Fv mutants against Immunity protein 8

Target, Immunity protein 8: MKANLKALWSDHFLLEEFAPPENDNFSLWIELSIGVHDEEGADYFRVQICTPEWLCKHQWVPELMRHTLLVRKYDLDEIQKTIIDYIDQCEGDDWMEIAQKLSRVFAWEYEDYQA

Starting Fv, numbered sequentially along each chain: VH: DVQLQESGPSLVKPSQTLSLTCSVTGDFLTGESWSWIRKFPGNRLEYMGYVDNNGDAHYNPSLKSRISITRDTSKNQYYLDLNSVTTEDTATYYCANFGALYWGQGTLVTVSA VL: DIVLTQSPATLSVTPGNSVSLSCRASQSIIAFLHWYQQKSHESPRLLIKATRLLMSGIPSRFSGSGSGTDFTLSINSVETEDFGMYFCQQYYSTPYTFGGGTKLEIK

In silico complex, binder last:
């Protein structure tokens, strides 16, 4: 069983229209809709896209880093490819197994849910 | 918190230009795109358009070339100009962010002679 | 333009009962649908984004479901403060469009 990216977006602007004032100094959260390949439905995930320069200017105290994709510049095609390549690696016998693998990297909407 | 406030005239004569200002305060994102939405009598909502963080505006085709949305980032203000208004432009006008997560209080603009 | 058709136009309900509000899109919008509540003399309030993500501060009696073209807002055990207008909005493609609304009123 494999997953695929159903949608990728921001609530604040179109990702293709975003132009950071400094191409090597930015951070944004991207929303992801990921579900089983060949099936309707998806779960929501989030990932922070940021640059090393942004971290240097904003992370002055120790912090455990989760759900972050580091990039050197804003290149939506490269960001999207990197996300899709990881999703393609997340195989499993059911959705729960796949979603748990995805949540190692992306912030899963049910991350703290216990059945 | 993000707060949006519309200001401008409440009465505009037909054929004139309706001009409104949106002032934004609070913890908004630097790259945010800002929009105008209006609600007609009878509860019909229309997304009029938005201005992105490059200053480029994107308009609902239904408004043709009558609409202009601009920004002044130094003041955190966004502007709506709607040209050649008719009584059919009577509505409550809201500013909002691009995704319509945050809405201003709205301002009723009546177009009448 | 993507047309959103909300039904019913008016829904009368006794407080304590549950209701479902429908929004149908003229083409697939995947899950790019918001639900808003608007009470008299207030601005629209975002209740649910992306079909089913409940916004902070919104009571858990509200829920959203659907995908593709058919979407539902459900309210379990309606309370008196829930009466007002409900709108769906698609953000799949420009121009973004709203449904015609459902008025939820006391029976």
């Amino acid at each position: 069983m494999k997953a695929n990216l159903k949608a990728l977006w921001s609530d604040h602007f179109l990702l293709e229209e975003f132009a950071p004032p400094e191409n090597d100094n930015f951070s944004l959260w991207i929303e992801l809709s990921i579900g089983v390949h060949d099936e309707e439905g998806a779960d929501y995930f989030r990932v922070q896209i940021c640059t090393p320069e942004w971290l240097c200017k904003h992370q002055w105290v120790p912090e455990l880093m989760r759900h972050t994709l580091l990039v050197r510049k804003y290149d939506l095609d490269e960001i999207q490819k990197t996300i899709i390549d990881y999703i393609d690696q997340c195989e499993g016998d059911d959705w729960m197994e796949i979603a748990q693998k995805l949540s190692r990297v992306f912030a899963w909407e049910y991350e703290d849910y216990q059945a | 918190d993000v707060q949006l406030q519309e200001s401008g005239p409440s009465l505009v004569k037909p054929s004139q230009t309706l001009s409104l200002t949106c002032s934004v305060t609070g913890d908004f994102l630097t790259g945010e795109s800002w929009s105008w939405i209006r609600k007609f009598p009878g509860n019909r909502l229309e997304y009029m358009g938005y201005v992105d963080n490059n200053g480029d505006a994107h308009y609902n085709p239904s408004l043709k070339s009558r609409i202009s949305i601009t920004r002044d980032t130094s003041k955190n203000q966004y502007y709506l100009d709607l040209n050649s208004v008719t009584t059919e432009d009577t509505a409550t006008y809201y500013c909002a962010n691009f995704g319509a997560l945050y809405w201003g209080q709205g301002t009723l603009v009546t177009v009448s002679a | 333009d993507i047309v959103l058709t909300q039904s019913p136009a008016t829904l009368s309900v006794t407080p304590g009962n549950s209701v479902s509000l429908s929004c149908r899109a003229s083409q697939s919008i995947i899950a790019f649908l918001h639900w808003y509540q608007q009470k008299s003399h207030e601005s629209p309030r975002l209740l649910i984004k992306a079909t089913r993500l409940l916004m902070s501060g919104i009571p858990s009696r509200f829920s959203g479901s659907g995908s593709g073209t058919d979407f539902t807002l459900s309210i379990n055990s309606v309370e008196t403060e829930d009466f007002g207008m409900y709108f769906c909005q698609q953000y799949y493609s420009t121009p973004y469009t709203f449904g015609g609304g459902t008025k939820l009123e006391i029976k």

All structures and binding effects here were inferred by computation, and none was observed experimentally.

1. Mutant VH E32->R / VH L101->V / VL Y96->W was predicted to be strongly affinity-lowering. In the starting Fv, VH E32 hydrogen-bonded to and packed against target H12, VH L101 lay against target D11, and VL Y96 only grazed target L14. The mutant could not be placed on the target with confidence, so there were no new contacts to compare. The charge reversal beside the histidine was one possible cause, but the three mutations could not be separated. The starting Fv remained the parent.

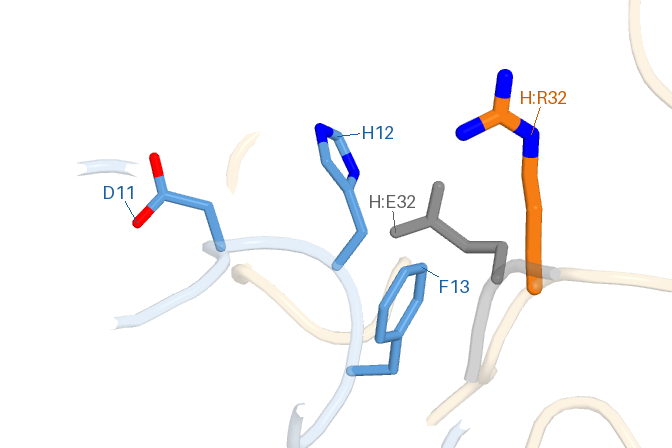
VH E32->R, laid onto the starting pose near target D11, H12 and F13, with the old side chain in gray, the new one in orange and target residues in blue. Here and below, any dashes link polar atoms that lie close in one sampled model; the discussion ignores those that don't recur across predictions.

2. Scoring VL Y91->F suggested better predicted binding to the target. The tyrosine in CDR-L3 had hardly reached target W9, whereas the phenylalanine packed against it. VH N97 also gained a hydrogen bond to the backbone of target D11. Removing the hydroxyl kept the aromatic ring and probably let it settle against the indole without burying a polar group. This mutant became the parent.

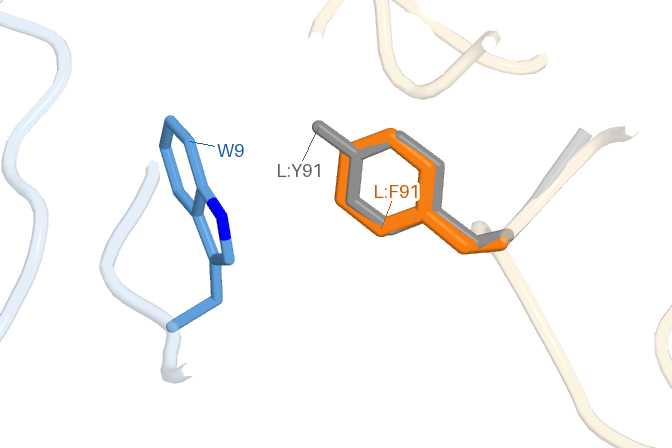
VL Y91->F beside target W9.

3. Mutant VH N53->L / VL A31->V / VL F32->K, scored against the target, gave a predicted gain in affinity. In CDR-H2, position 53 traded a hydrogen bond to the backbone of target A19 for packing against target F13 and F18, an aromatic pair well suited to leucine. In CDR-L1, V31 rested on target Y44, which alanine had only brushed. VL K32 kept the contact with target W9 but lost the one with A7.

Nearby, VL I30 picked up target K6 and A7, and VL A50 reached target W9. The VH L29 contact with target H12 and the new VH N97 hydrogen bond disappeared. Broader nonpolar packing plausibly outweighed these losses, though no single mutation could be credited. All three were carried forward.

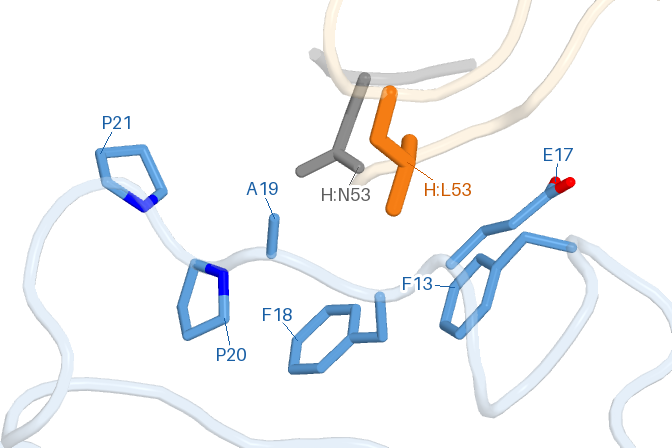
VH N53->L with target F13 and the stretch from E17 to P21.

4. Mutant VH E32->S / VH G99->F / VL R52->M was predicted to lower affinity. VL R52, in CDR-L2, had formed a salt bridge with target E109 and hydrogen bonds to target Y110 and the A42 backbone. Methionine, lacking the charged guanidinium, kept only the packing on target Y44. VH S32 gave up the hydrogen bond and close packing with target H12, and VH F99 leaned on target D11 in place of glycine's backbone-to-backbone hydrogen bond. Contacts between CDR-H2 and target E17 also shifted. Losing polar bonds at three sites was the likely cost, and the parent was kept.

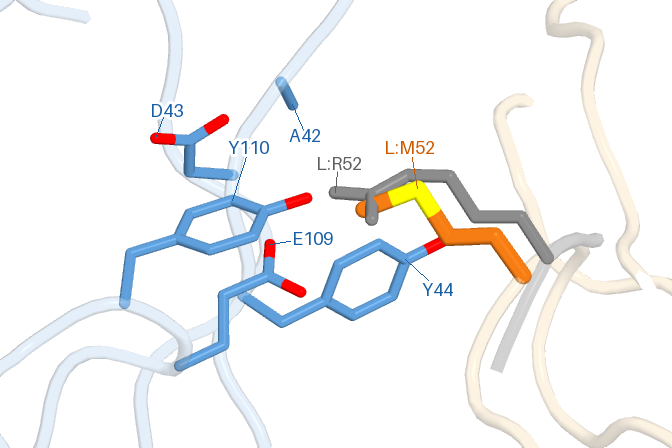
VL R52->M with target A42, D43, Y44, E109 and Y110.

5. Scoring VH F98->L / VL F91->I / VL Y96->H pointed to much poorer predicted binding. VH F98, in CDR-H3, had spanned target H12, F13 and L14, but leucine no longer reached H12. VL I91 fell away from target W9, and VL H96 was as peripheral to target L14 as the tyrosine had been. VH H58 also lost its hold on target E17. The branched side chains apparently could not cover the surface that the two flat rings had. None of the mutations was retained.

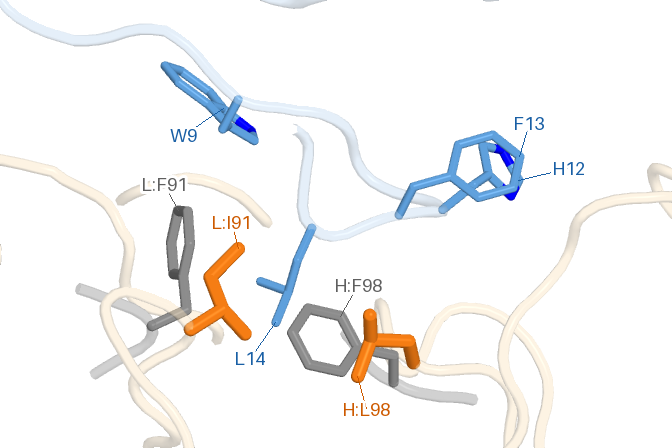
VH F98->L and VL F91->I with target W9, H12, F13 and L14.

6. Mutant VH G31->E / VH L53->F / VL I30->V showed essentially no change in computed affinity. VH F53 left target F13 and F18 for P21, while VH E31 packed on those two phenylalanines where glycine had made little contact. The shorter VL V30 held target K6 but not A7. Gains and losses may have cancelled, with the aromatic pair still covered from another position. The parent stayed as it was.

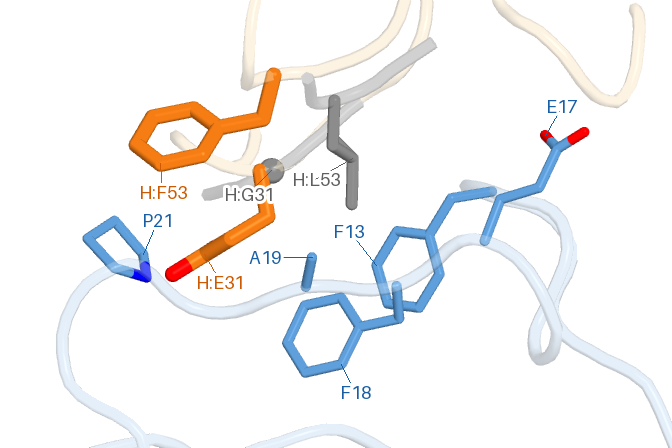
VH L53->F and VH G31->E with target F13, E17, F18, A19 and P21.

7. Mutant VH L53->I / VH N54->R / VL F91->N was classed as affinity-lowering in the prediction. VH I53 kept target F13 and F18 and added A19, and VH R54 packed on target A19, which the asparagine had only skimmed. VL N91, however, lost target W9 and barely approached D11. As in mutant 5, removing this ring accompanied a loss, making it the likeliest cause, though it was not isolated. The mutant was dropped.

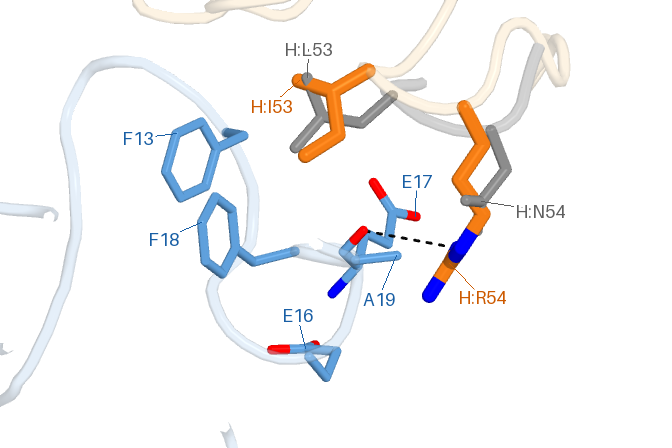
VH L53->I and VH N54->R with target F13, E16, E17, F18 and A19.

8. Scoring VH G31->F suggested that predicted binding was unchanged. Glycine at this CDR-H1 position had been at the fringe of target H12 and F13, and phenylalanine still only grazed F13. There seemed to be room for a large ring but little for it to pack against. The parent was kept.

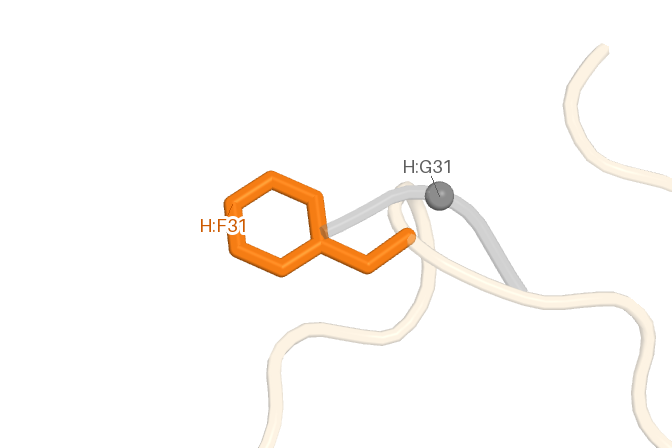
VH G31->F, with no target residue close enough to be drawn.

9. Mutant VH G31->S / VH E32->Q / VH Y50->I, scored against the target, showed a predicted rise in affinity. VH S31 stayed peripheral, and VH Q32 kept the packing on target H12 without the hydrogen bond. In CDR-H2, Y50 had hydrogen-bonded to and packed on target E17, whereas I50 packed on target L14.

Around it, VH H58 lost its hydrogen bond to target E17 and gained L14, and VH D52 was no longer close to the like charge of target E17. VH L53 reached target P21 and VH N54 bonded to the target A19 backbone, while VH S33 lost its contact with target F13. Better burial of the target leucine and relief of acid-to-acid repulsion could explain the gain, although the three mutations shared the credit. This became the parent.

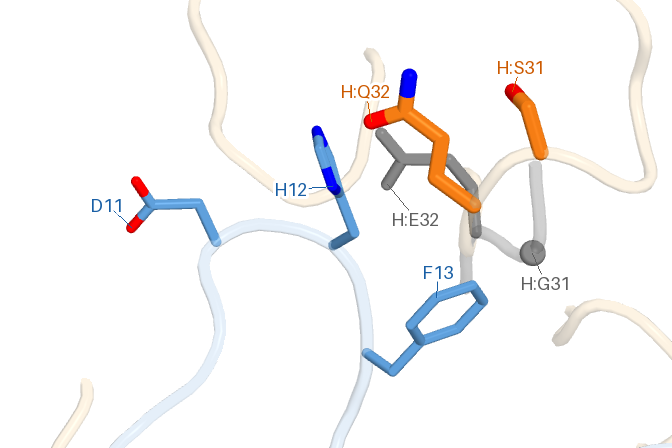
VH E32->Q and VH G31->S with target D11, H12 and F13.

10. Mutant VL K32->L was predicted to preserve affinity. In the current parent, the lysine packed on target W9 and hydrogen-bonded to the backbone of target L8. Leucine kept W9 and exchanged the hydrogen bond for packing on target A7, while VL V31 lost its own contact with W9. The trade appeared even, suggesting that the positive charge was dispensable here. Lysine was retained.

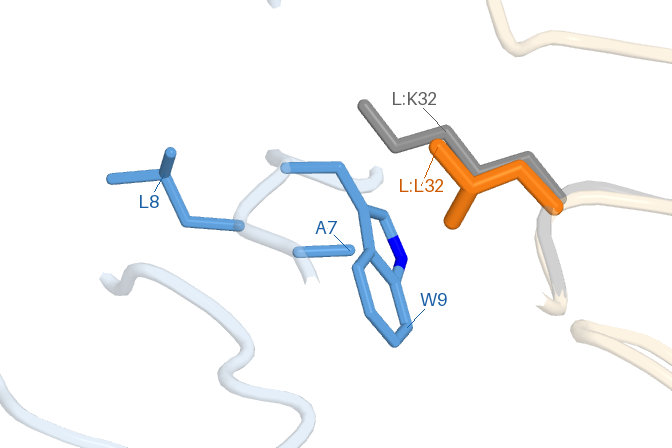
VL K32->L with target A7, L8 and W9.

11. Scoring VH Q32->R / VL R52->D / VL L53->F indicated far poorer predicted binding. VL D52 packed on and hydrogen-bonded to target Y44, but the arginine's links to target A42, E109 and Y110 were gone. VH R32 still packed on target H12, and VL F53 on target Y44. Contacts with target A7, L14 and P21 thinned elsewhere. Placing an acid near target D43 and E109, where a cation had been, was the most plausible cause and was consistent with mutant 4. The parent was unchanged.

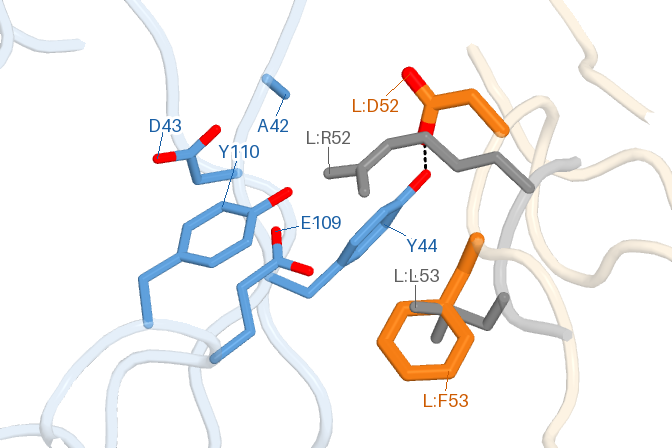
VL R52->D and VL L53->F with target A42, D43, Y44, E109 and Y110.

12. Mutant VL Y96->F, scored against the target, gave about the same predicted affinity. Phenylalanine packed on target L14, which the tyrosine had scarcely touched. The added contact brought no clear benefit, perhaps because VH I50, H58 and F98 and VL T94 already surrounded that leucine. The mutation was not carried forward.

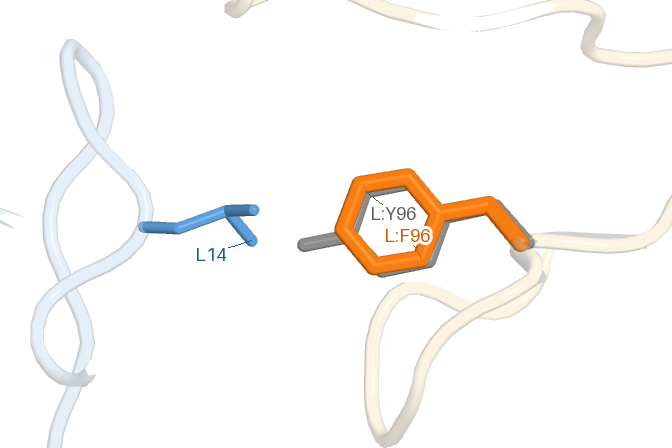
VL Y96->F beside target L14.

13. Mutant VL I30->A / VL K32->A / VL L53->F was computed to be affinity-lowering. VL A30 kept target K6 but lost A7. VL A32 lost both target W9 and the L8 backbone bond, and VL F53 had no stable contact with target Y44 this time. VH H58 also slipped from target L14. Since leucine had been tolerated at VL 32, the result suggested that CDR-L1 needed side chains long enough to reach the target strand, though VL F53 may have contributed. The parent was kept.

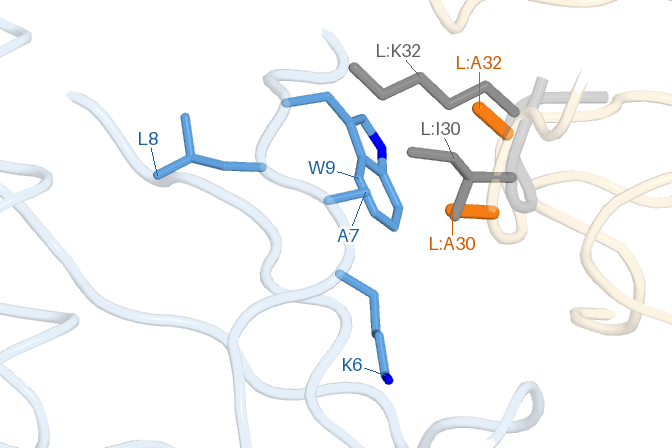
VL I30->A and VL K32->A with target K6, A7, L8 and W9.

14. Scoring VL A50->W / VL F91->T / VL T94->F suggested much weaker binding in the model. VL W50 kept alanine's packing on target W9 and Y44 and its backbone hydrogen bond to Y44, and added a hydrogen bond to target D11. However, VL T91 lost target W9 and VL F94 lost target L14. The VH G99 backbone bond to target D11 also went, as did VL I30 and V31 contacts with target A7 and W9, respectively. The bulky tryptophan may have displaced its neighbors, and the ring at VL 91 was again missing. The mutant was set aside.

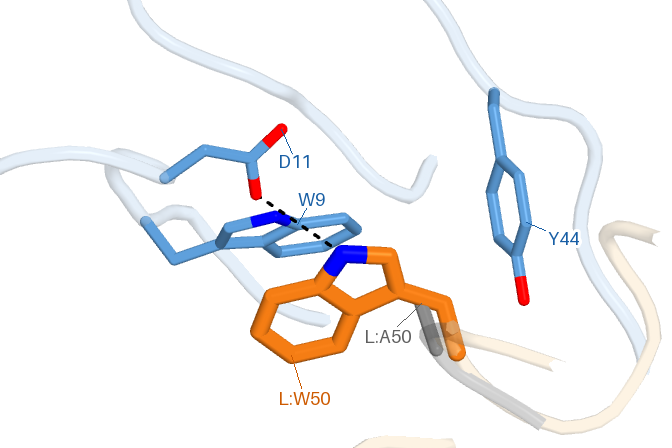
VL A50->W with target W9, D11 and Y44.

15. Mutant VH N54->W / VL K32->L / VL K49->N showed a large loss in predicted affinity. VH W54 kept the hydrogen bond to the target A19 backbone and packed on target A19, P20 and P21, while VH L53 lost P21. The VL 32 change reproduced the contacts of mutant 10, where it had been neutral alone. In the framework, VL N49 reduced a salt bridge with target D11 to a hydrogen bond. That lost charge pair was a likely cause, although crowding by the tryptophan could not be excluded. The parent was retained.

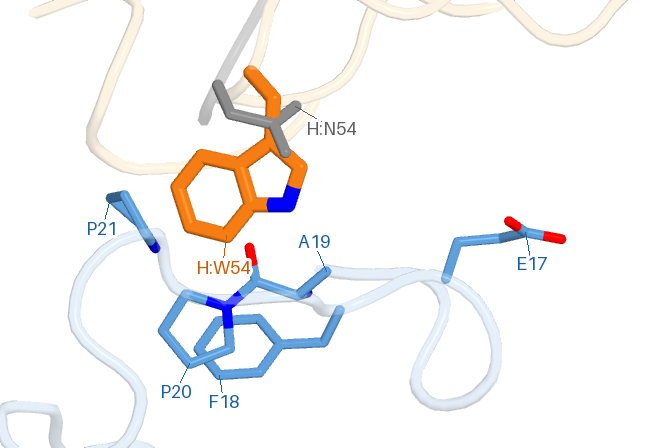
VH N54->W with target E17, F18, A19, P20 and P21.

The best design was mutant 9, which carried VH G31->S / E32->Q / Y50->I / N53->L and VL A31->V / F32->K / Y91->F. Its interface was modelled with confidence, and its predicted binding was far better than that of the starting Fv.

Final Fv: VH: DVQLQESGPSLVKPSQTLSLTCSVTGDFLTSQSWSWIRKFPGNRLEYMGIVDLNGDAHYNPSLKSRISITRDTSKNQYYLDLNSVTTEDTATYYCANFGALYWGQGTLVTVSA VL: DIVLTQSPATLSVTPGNSVSLSCRASQSIIVKLHWYQQKSHESPRLLIKATRLLMSGIPSRFSGSGSGTDFTLSINSVETEDFGMYFCQQFYSTPYTFGGGTKLEIK

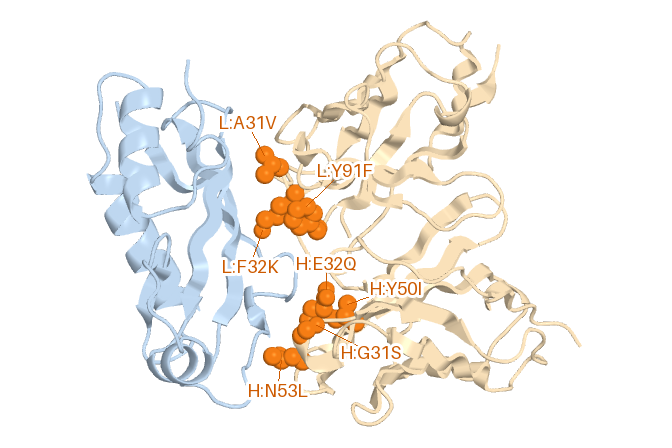
The final complex, with the target in pale blue, the Fv in pale orange and the side chains that differ from the start as orange spheres.

Overall, the predictions favored nonpolar cover of two target surfaces. Around target W9 and Y44, they favored phenylalanine at VL 91, the only mutation that helped in isolation, along with aliphatic residues at VL 30, 31 and 53 and lysine or leucine at VL 32. Across target H12, F13, L14 and F18, they favored a ring at VH 98 and branched nonpolar residues at VH 50 and 53. The favored designs also kept two cations, VL K49 against target D11 and VL R52 against target E109, and backbone hydrogen bonds from VH S33 and G99 to target H12 and D11.

The predictions argued against removing either cation, replacing the rings at VL 91 or VH 98, or trimming CDR-L1 to alanine. Arginine at VH 32 and extra bulk at VH 54, VH 99 or VL 50 appeared only in poorer mutants, although these were all combinations and the blame remained shared. Phenylalanine at VH 31 or VL 96 was tolerated but offered no predicted gain.